Side-chain changes in a nanobody designed against a PaaI family thioesterase

The target is a PaaI family thioesterase from Campylobacterales, possibly a single domain of the protein. Its site is a surface of strands and adjoining loops, where hydrophobic side chains lie among charged ones.

Target sequence: MGLKEKTHINIIELFTKLLGEKIRDFTLPPPSFEMMQCEIIDFNEAEKSLITKLPVLEQWQNPYGTMQGGMINAAIDNAVGPLSMLVAAPNMTRTIETKLIKAITMDIGFIYVKAKLAEEKKRRLTFEVEVVDENGVVYASSRVVNFIL

Starting nanobody sequence: EVQLVESGGGLVEAGGSLRLSCVASGLTLSTYSAAWFRQVPGQEREFVSHIGFIGDTTYYADSVKGRFTISRDNAKNAMYLQMNELKPDDTAVYYCAASFFGPLDLGRPGNYDFWGQGTQVTVSS

Structure prediction before any mutation:
Amino acid sequence: MGLKEKTHINIIELFTKLLGEKIRDFTLPPPSFEMMQCEIIDFNEAEKSLITKLPVLEQWQNPYGTMQGGMINAAIDNAVGPLSMLVAAPNMTRTIETKLIKAITMDIGFIYVKAKLAEEKKRRLTFEVEVVDENGVVYASSRVVNFIL
Amino acid sequence: EVQLVESGGGLVEAGGSLRLSCVASGLTLSTYSAAWFRQVPGQEREFVSHIGFIGDTTYYADSVKGRFTISRDNAKNAMYLQMNELKPDDTAVYYCAASFFGPLDLGRPGNYDFWGQGTQVTVSS
Repeated sequence: MGLKEKTHINIIELFTKLLGEKIRDFTLPPPSFEMMQCEIIDFNEAEKSLITKLPVLEQWQNPYGTMQGGMINAAIDNAVGPLSMLVAAPNMTRTIETKLIKAITMDIGFIYVKAKLAEEKKRRLTFEVEVVDENGVVYASSRVVNFIL
Repeated sequence: EVQLVESGGGLVEAGGSLRLSCVASGLTLSTYSAAWFRQVPGQEREFVSHIGFIGDTTYYADSVKGRFTISRDNAKNAMYLQMNELKPDDTAVYYCAASFFGPLDLGRPGNYDFWGQGTQVTVSS
């Protein structure tokens, strides 16, 4: 039974609880989030962290049978985006700097994106991110900088 | 507001068993990397065991392998260390620790974000 089944978090319910009437200003779930079949499996407001789960799909593979780097970044931003909306004023992605450590293949089944707000200085938000499998093996790490509008 | 609270320490004769518990509040422990360390006064904290994110991947220091078992109970937001065949060399204060990101070096205390207060284990010969 484990965490995977009992910690699924409905993104609309989460955002409604934390955003109130402001939720009507957004398209939720975001189409890119749905396209990648992302699920939020953990959110900690006090620690400003969020974890998503998504399958490794064939349509994201490069000719070598590994997940394309651009698609890995999309998965990363699909975790940082929701997190940033839940823990900060309206903001937008400025940079995504990702180290691709291990190839992501469909044999993994699912990947998890762990994101945490590491620093907020004035209008700059810095997020730390790891892309892992269910055993915690790290496939990518990333530093994402957003700016408050 | 994150707390890790150890319990289950005590005095036991060599060859005996103890079960340590670490209960977390303010975080979901199963989404964190979690570990046990131990410390003898005047020495650095020594890695004992680690249990990883979501899955049941476990690691053990060579000195405890085969005698100690790490586990967790998600419903109680807790992890455990079952210690069997205890030796006087196992005498130490045992600490639980947790990290949101996977520590690059499981044995390095500086890689863990949260720590418990410790529980004393004393093994008499």

Numbering is sequential along each chain and follows no antibody scheme. All structures here are predictions, and each effect reflects a computed assessment of the interface, with nothing measured.

At the outset, the binder's CDR1 lies along target Asp42, Asn44 and Ile51. CDR2 meets target Tyr112, Lys114, Val132 and the loop around Glu134, while CDR3 covers the strands bearing Lys114, Lys116 and Glu130. Each variant is compared with the baseline, the best design up to that point. Changes always refer to binder residues.

Ile54Leu/Asp56Gly, in CDR2, is predicted to boost binding and becomes the baseline. Leu54 keeps the contact with target Tyr112 but not Leu3, and Gly56 only grazes target Asn135. Hydrogen bonds to target Glu134 and Asn135 disappear, so the contacts do not explain the gain. Removing an acid near Glu134, or freeing the backbone, may help.

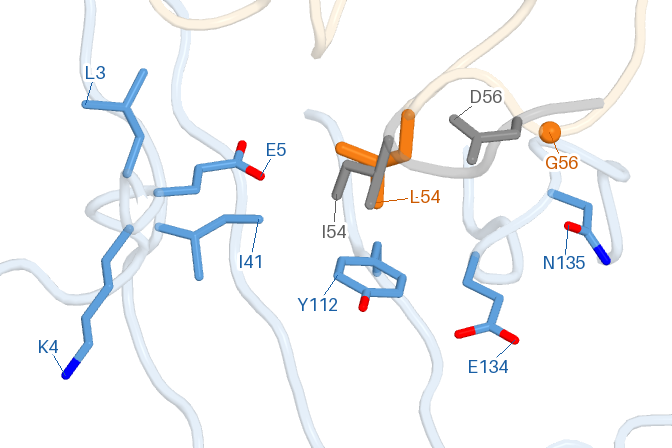
Ile54Leu/Asp56Gly near target Tyr112, Glu134 and Asn135, with old side chains in gray, new ones in orange and target residues in blue. Each close-up shows one of several predicted models, with close polar atoms joined by dashes; the text counts only contacts that most of the models share.

Thr28Asn/Phe53Leu underperforms by a wide margin in silico. In CDR1, position 28 loses its hydrogen bond to target Asp42. In CDR2, Phe53 lies against target Tyr112, Lys114, Val132, Glu134 and Gly136, whereas leucine reaches only Tyr112 and Glu134. A flat ring probably covers this patch better, though either loss could matter.

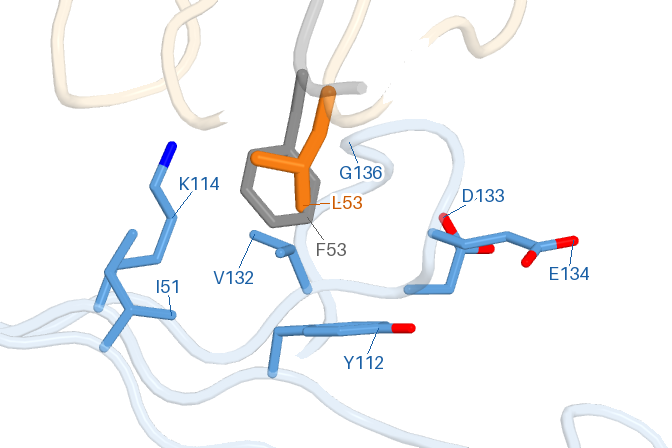
Phe53Leu beside target Tyr112, Lys114, Val132 and Glu134.

Thr28Val/Phe53Pro is likewise predicted to diminish binding greatly. Valine resembles threonine in shape but has no hydroxyl to offer target Asp42, and proline retains only target Gly136 of the ring's partners. New contacts from binder Thr31 and Leu54 apparently do not compensate.

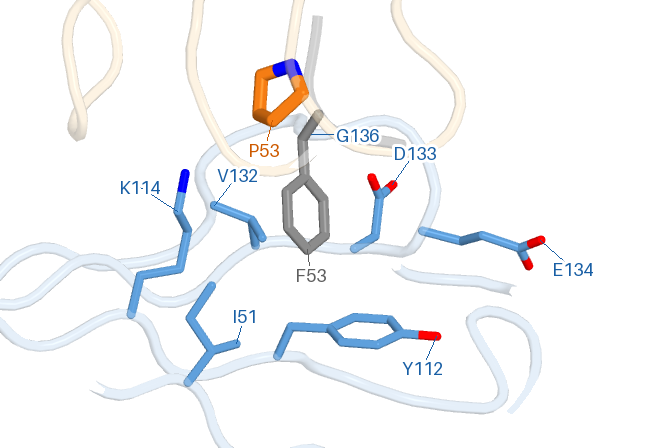
Phe53Pro with target Tyr112, Val132 and Gly136.

With Gly56Val/Phe101Tyr, predicted binding falls sharply, and the model cannot place the nanobody reliably. In the baseline, CDR3's Phe101 rests on target Lys114, Lys116, Glu128, Val129 and Glu130. An added hydroxyl might fit poorly there, or valine might restrict the CDR2 backbone.

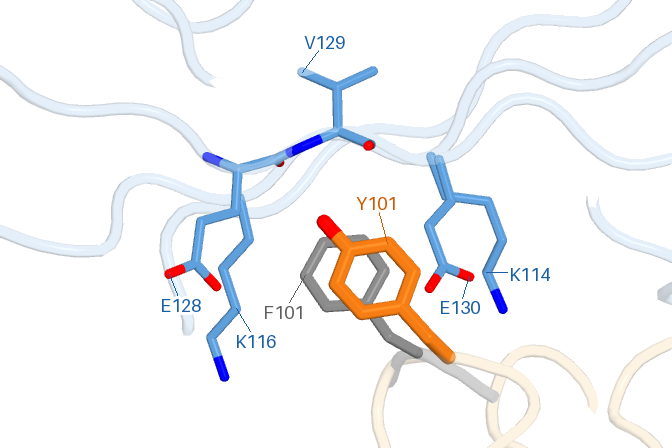
Phe101Tyr laid onto the earlier design's pose, near target Lys114, Lys116 and Glu130.

Phe53Tyr/Phe100Trp also underperforms heavily in silico, leaving no dependable arrangement of the complex. Baseline Phe100, in CDR3, sits against target Ser49, Ile51, Lys114, Ala115 and Lys116, with a backbone hydrogen bond to Lys114. Both replacements remain aromatic, which suggests that aromatic character alone is insufficient at one or both positions.

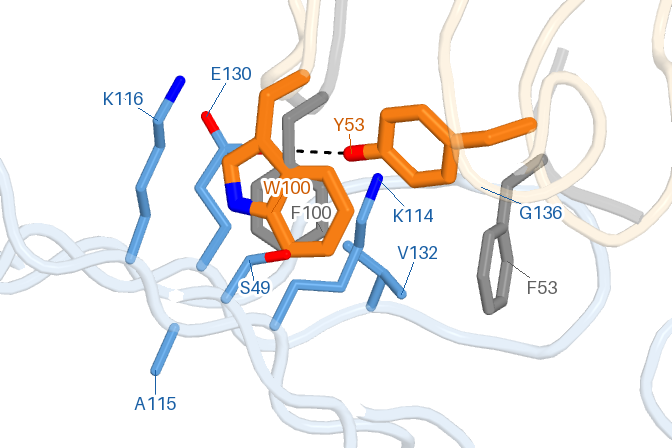
Phe53Tyr/Phe100Trp with target Ser49, Lys114, Lys116 and Val132.

Phe53Lys/Phe101Gln is predicted to diminish binding severely, and its pose is uncertain. Flexible polar chains replace two rings that flank target Lys114. Although this surface is rich in charges, the methylene groups of its lysines and glutamates may make nonpolar partners more suitable.

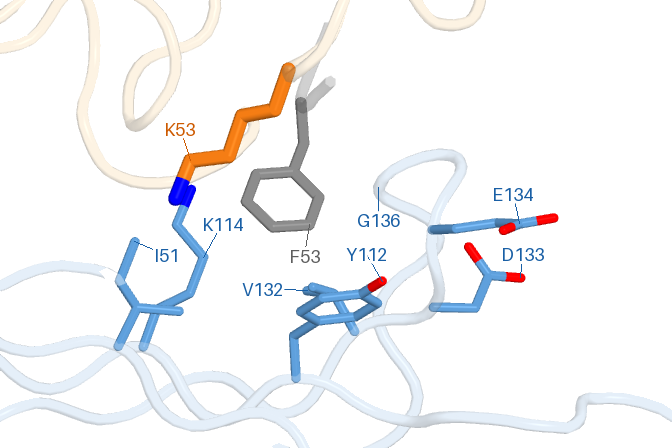
Phe53Lys laid onto the earlier design's pose, beside target Tyr112, Lys114 and Glu134.

Thr31His/Phe114Tyr performs about as well as the baseline in silico and is not carried forward. His31, in CDR1, keeps the contact with target Ile51 and the backbone bond to target Lys114. It gains a hydrogen bond to target Asp42, but binder Thr28 loses its own. In CDR3, Tyr114 hydrogen-bonds to target Glu47, where phenylalanine only packed. Together these polar exchanges bring no evident advantage.

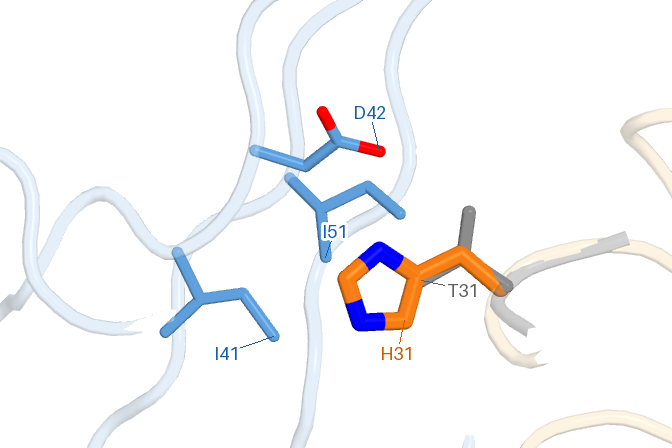
Thr31His next to target Ile41, Asp42 and Ile51.

Leu54Phe/Phe100Ser underperforms badly in silico, and the nanobody's placement becomes doubtful. Serine is too small to reproduce the ring's coverage of target Ile51 and the nearby lysines, a plausible cause. The larger residue at 54 could also crowd target Tyr112.

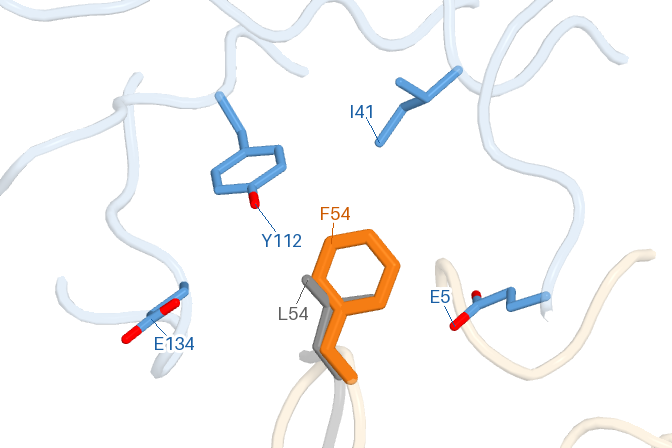
Leu54Phe laid onto the earlier design's pose, near target Glu5, Ile41 and Tyr112.

Ser30Lys/Tyr32Phe, in CDR1, is predicted to diminish binding. Ser30 had no steady partner, and lysine forms a salt bridge with target Glu130. Position 32 moves from the fringes of target Glu47 and Ser49 to Asn135. The pose has shifted, so the salt bridge belongs to a different, less favored arrangement.

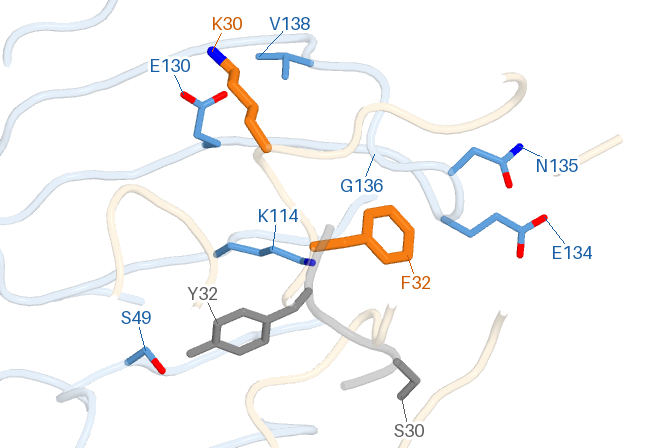
Ser30Lys/Tyr32Phe with target Ser49, Glu130 and Asn135.

For Leu54Ile/Phe100Trp, the outcome is a large drop in predicted binding. Ile54 still touches target Tyr112, and Trp100 keeps the backbone bond and all its predecessor's partners except target Ala115. A bond from binder Gly55 to target Glu134 even returns. These small differences hardly explain the drop. Tryptophan may fit awkwardly, but the reversion at 54 could contribute.

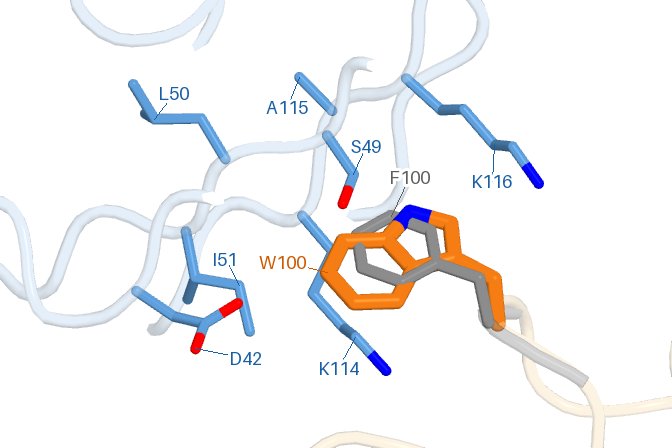
Phe100Trp against target Ser49, Ile51, Lys114, Ala115 and Lys116.

Leu27Tyr/Phe101Ile strongly underperforms the baseline in silico, with no trustworthy pose. Leu27, in CDR1, only skims target Asn44, while Phe101 spans the strands between target Lys114 and Glu130. Branched isoleucine may be a poor substitute for that flat face, although tyrosine could also disturb CDR1.

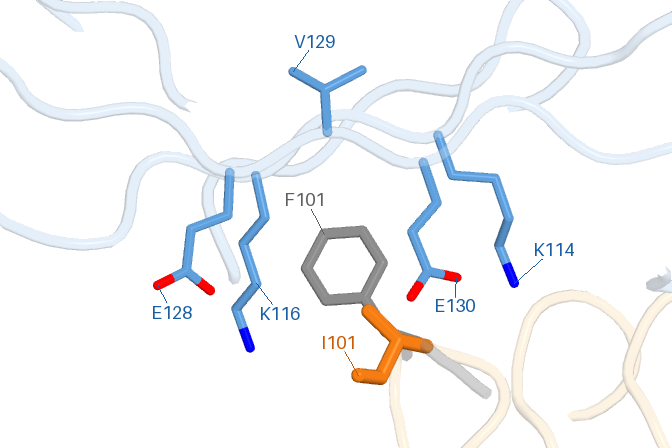
Phe101Ile laid onto the earlier design's pose, near target Lys114, Lys116 and Glu128.

Thr57Arg/Gly102Ser outperforms the baseline in silico and replaces it. Ser102, in CDR3, preserves glycine's backbone hydrogen bond to target Glu130 and adds another through its hydroxyl. Arg57, in CDR2, brushes target Asn135 and Val137 without forming a salt bridge. The extra bond is a plausible contributor, as is positive charge near an acidic loop.

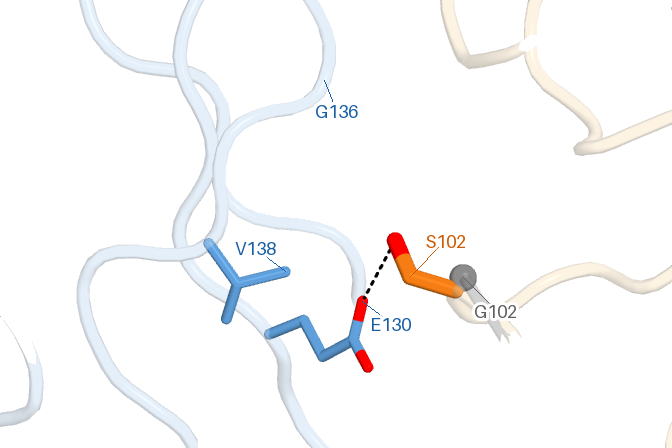
Gly102Ser with target Glu130, Gly136 and Val138.

Tyr32Phe/Phe53Gln is predicted to diminish binding substantially. Phe32 has no steady partner. Gln53 hydrogen-bonds to target Lys114 but gives up target Tyr112, Val132 and Glu134, and binder Ser102 loses its side-chain bond. CDR2 gains backbone bonds to target Glu134 and Asn135, yet these seem poor compensation for the lost packing.

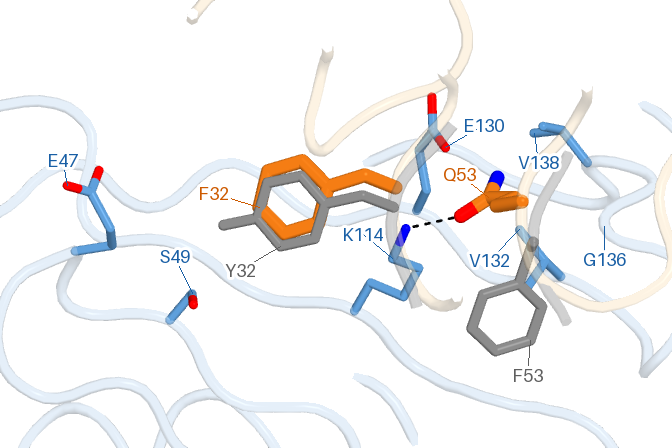
Tyr32Phe/Phe53Gln with target Glu47, Ser49, Lys114 and Val132.

Phe53His/Arg57Lys underperforms in silico. Histidine packs only against target Lys114 and hydrogen-bonds to the backbone of target Asp133, while Lys57 rests on target Asn135. Binder Ser102 switches its hydroxyl bond to target Gly136. The smaller, polar ring may replace phenylalanine only in part, though its effect cannot be separated from the lysine's.

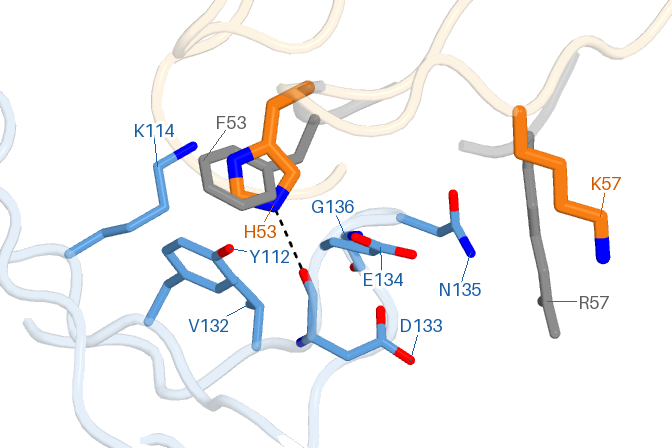
Phe53His/Arg57Lys beside target Lys114, Asp133 and Asn135.

Predicted binding diminishes steeply with Phe53Tyr/Phe101Leu. Tyr53 gains a hydrogen bond to target Glu130 but leaves target Tyr112 and Glu134. Leu101 touches only Glu130, losing the ring's hold on target Lys114, Lys116, Glu128 and Val129. Reduced coverage at both positions probably outweighs the new bond.

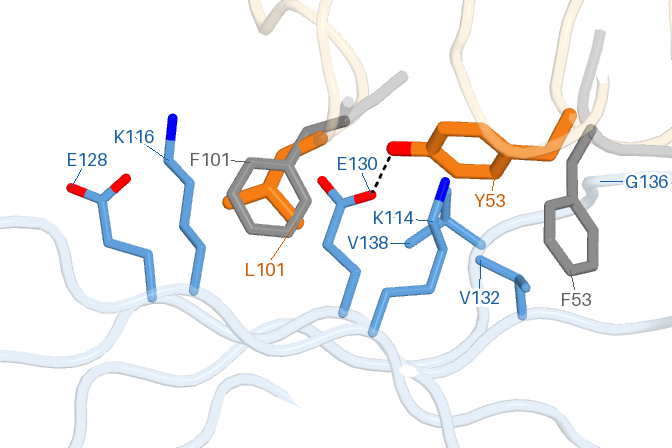
Phe53Tyr/Phe101Leu with target Lys114, Lys116, Glu130 and Val132.

Tyr32Gly/Gly56Val underperforms considerably in silico, even though Val56 and Arg57 now pack against target Asn135. Position 32 trades faint contacts with target Glu47 and Ser49 for one with Lys114, and binder Ser102 again turns to target Gly136. The contacts offer little explanation. Tyr32 may support the binder's loops, or position 56 may need glycine's flexibility.

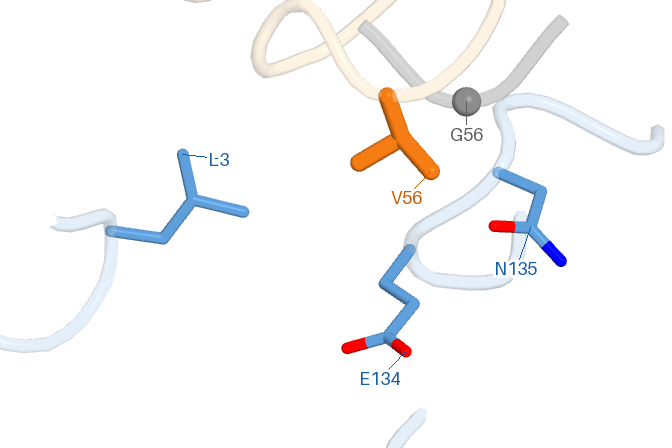
Gly56Val near target Leu3, Glu134 and Asn135.

Gly55Ala/Leu104Ser is predicted to boost binding and is adopted as the baseline. In CDR2, where Gly55 had no steady contact, Ala55 packs against target Glu134 and Asn135 and restores the backbone bond to Glu134. Binder Thr31 regains target Asp42, and Ser102 moves its hydroxyl bond from target Glu130 to the backbone of Gly136. Position 104, in CDR3, has no steady partner before or after. Alanine offers the more visible explanation, but serine could act indirectly.

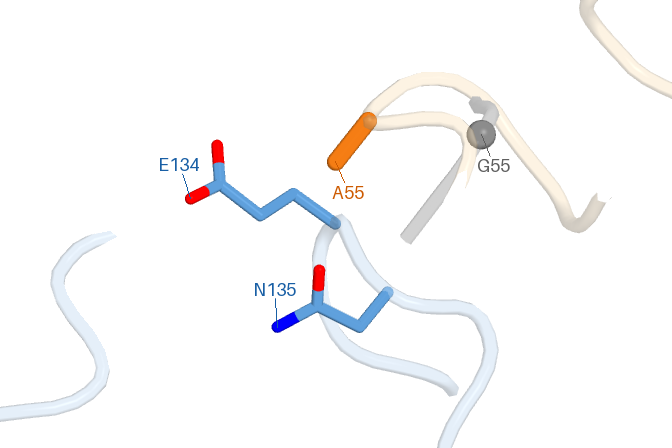
Gly55Ala beside target Glu134 and Asn135.

The best design therefore carries Ile54Leu/Gly55Ala/Asp56Gly/Thr57Arg/Gly102Ser/Leu104Ser. It far outperforms the starting nanobody in silico, and its interface is predicted with confidence.

Final nanobody sequence: EVQLVESGGGLVEAGGSLRLSCVASGLTLSTYSAAWFRQVPGQEREFVSHIGFLAGRTYYADSVKGRFTISRDNAKNAMYLQMNELKPDDTAVYYCAASFFSPSDLGRPGNYDFWGQGTQVTVSS

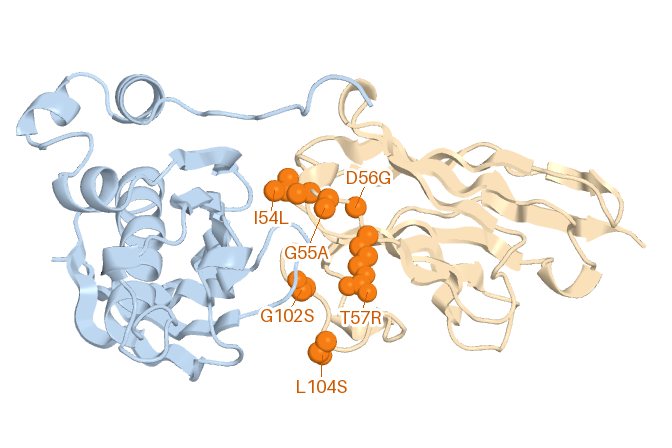
The final complex, with the target in pale blue, the binder in pale orange and side chains that differ from the start as orange spheres.

For this target, the predictions favor three binder phenylalanines arranged around target Lys114: Phe53 toward Tyr112 and Val132, Phe100 toward Ile51 and Ala115, and Phe101 toward Lys116 and Glu130. Every variant replacing one of them underperforms, whether the substitute is aliphatic, polar or another aromatic. Since changes always come in pairs, these preferences are inferred from recurring patterns.

Around that core, the favored binder offers a hydroxyl at 28 for target Asp42, backbone bonds from 31 and 100 to target Lys114, and a serine at 102 that keeps its backbone bond to target Glu130. Position 31 appears to tolerate histidine, and 114 tyrosine. In CDR2, the preferred combination is leucine at 54 against target Tyr112, small residues at 55 and 56 beside the Glu134 loop, and arginine at 57. The predictions argue against valine at 56, against replacing Tyr32 despite its sparse contacts, and above all against trading phenylalanine packing for a new hydrogen bond.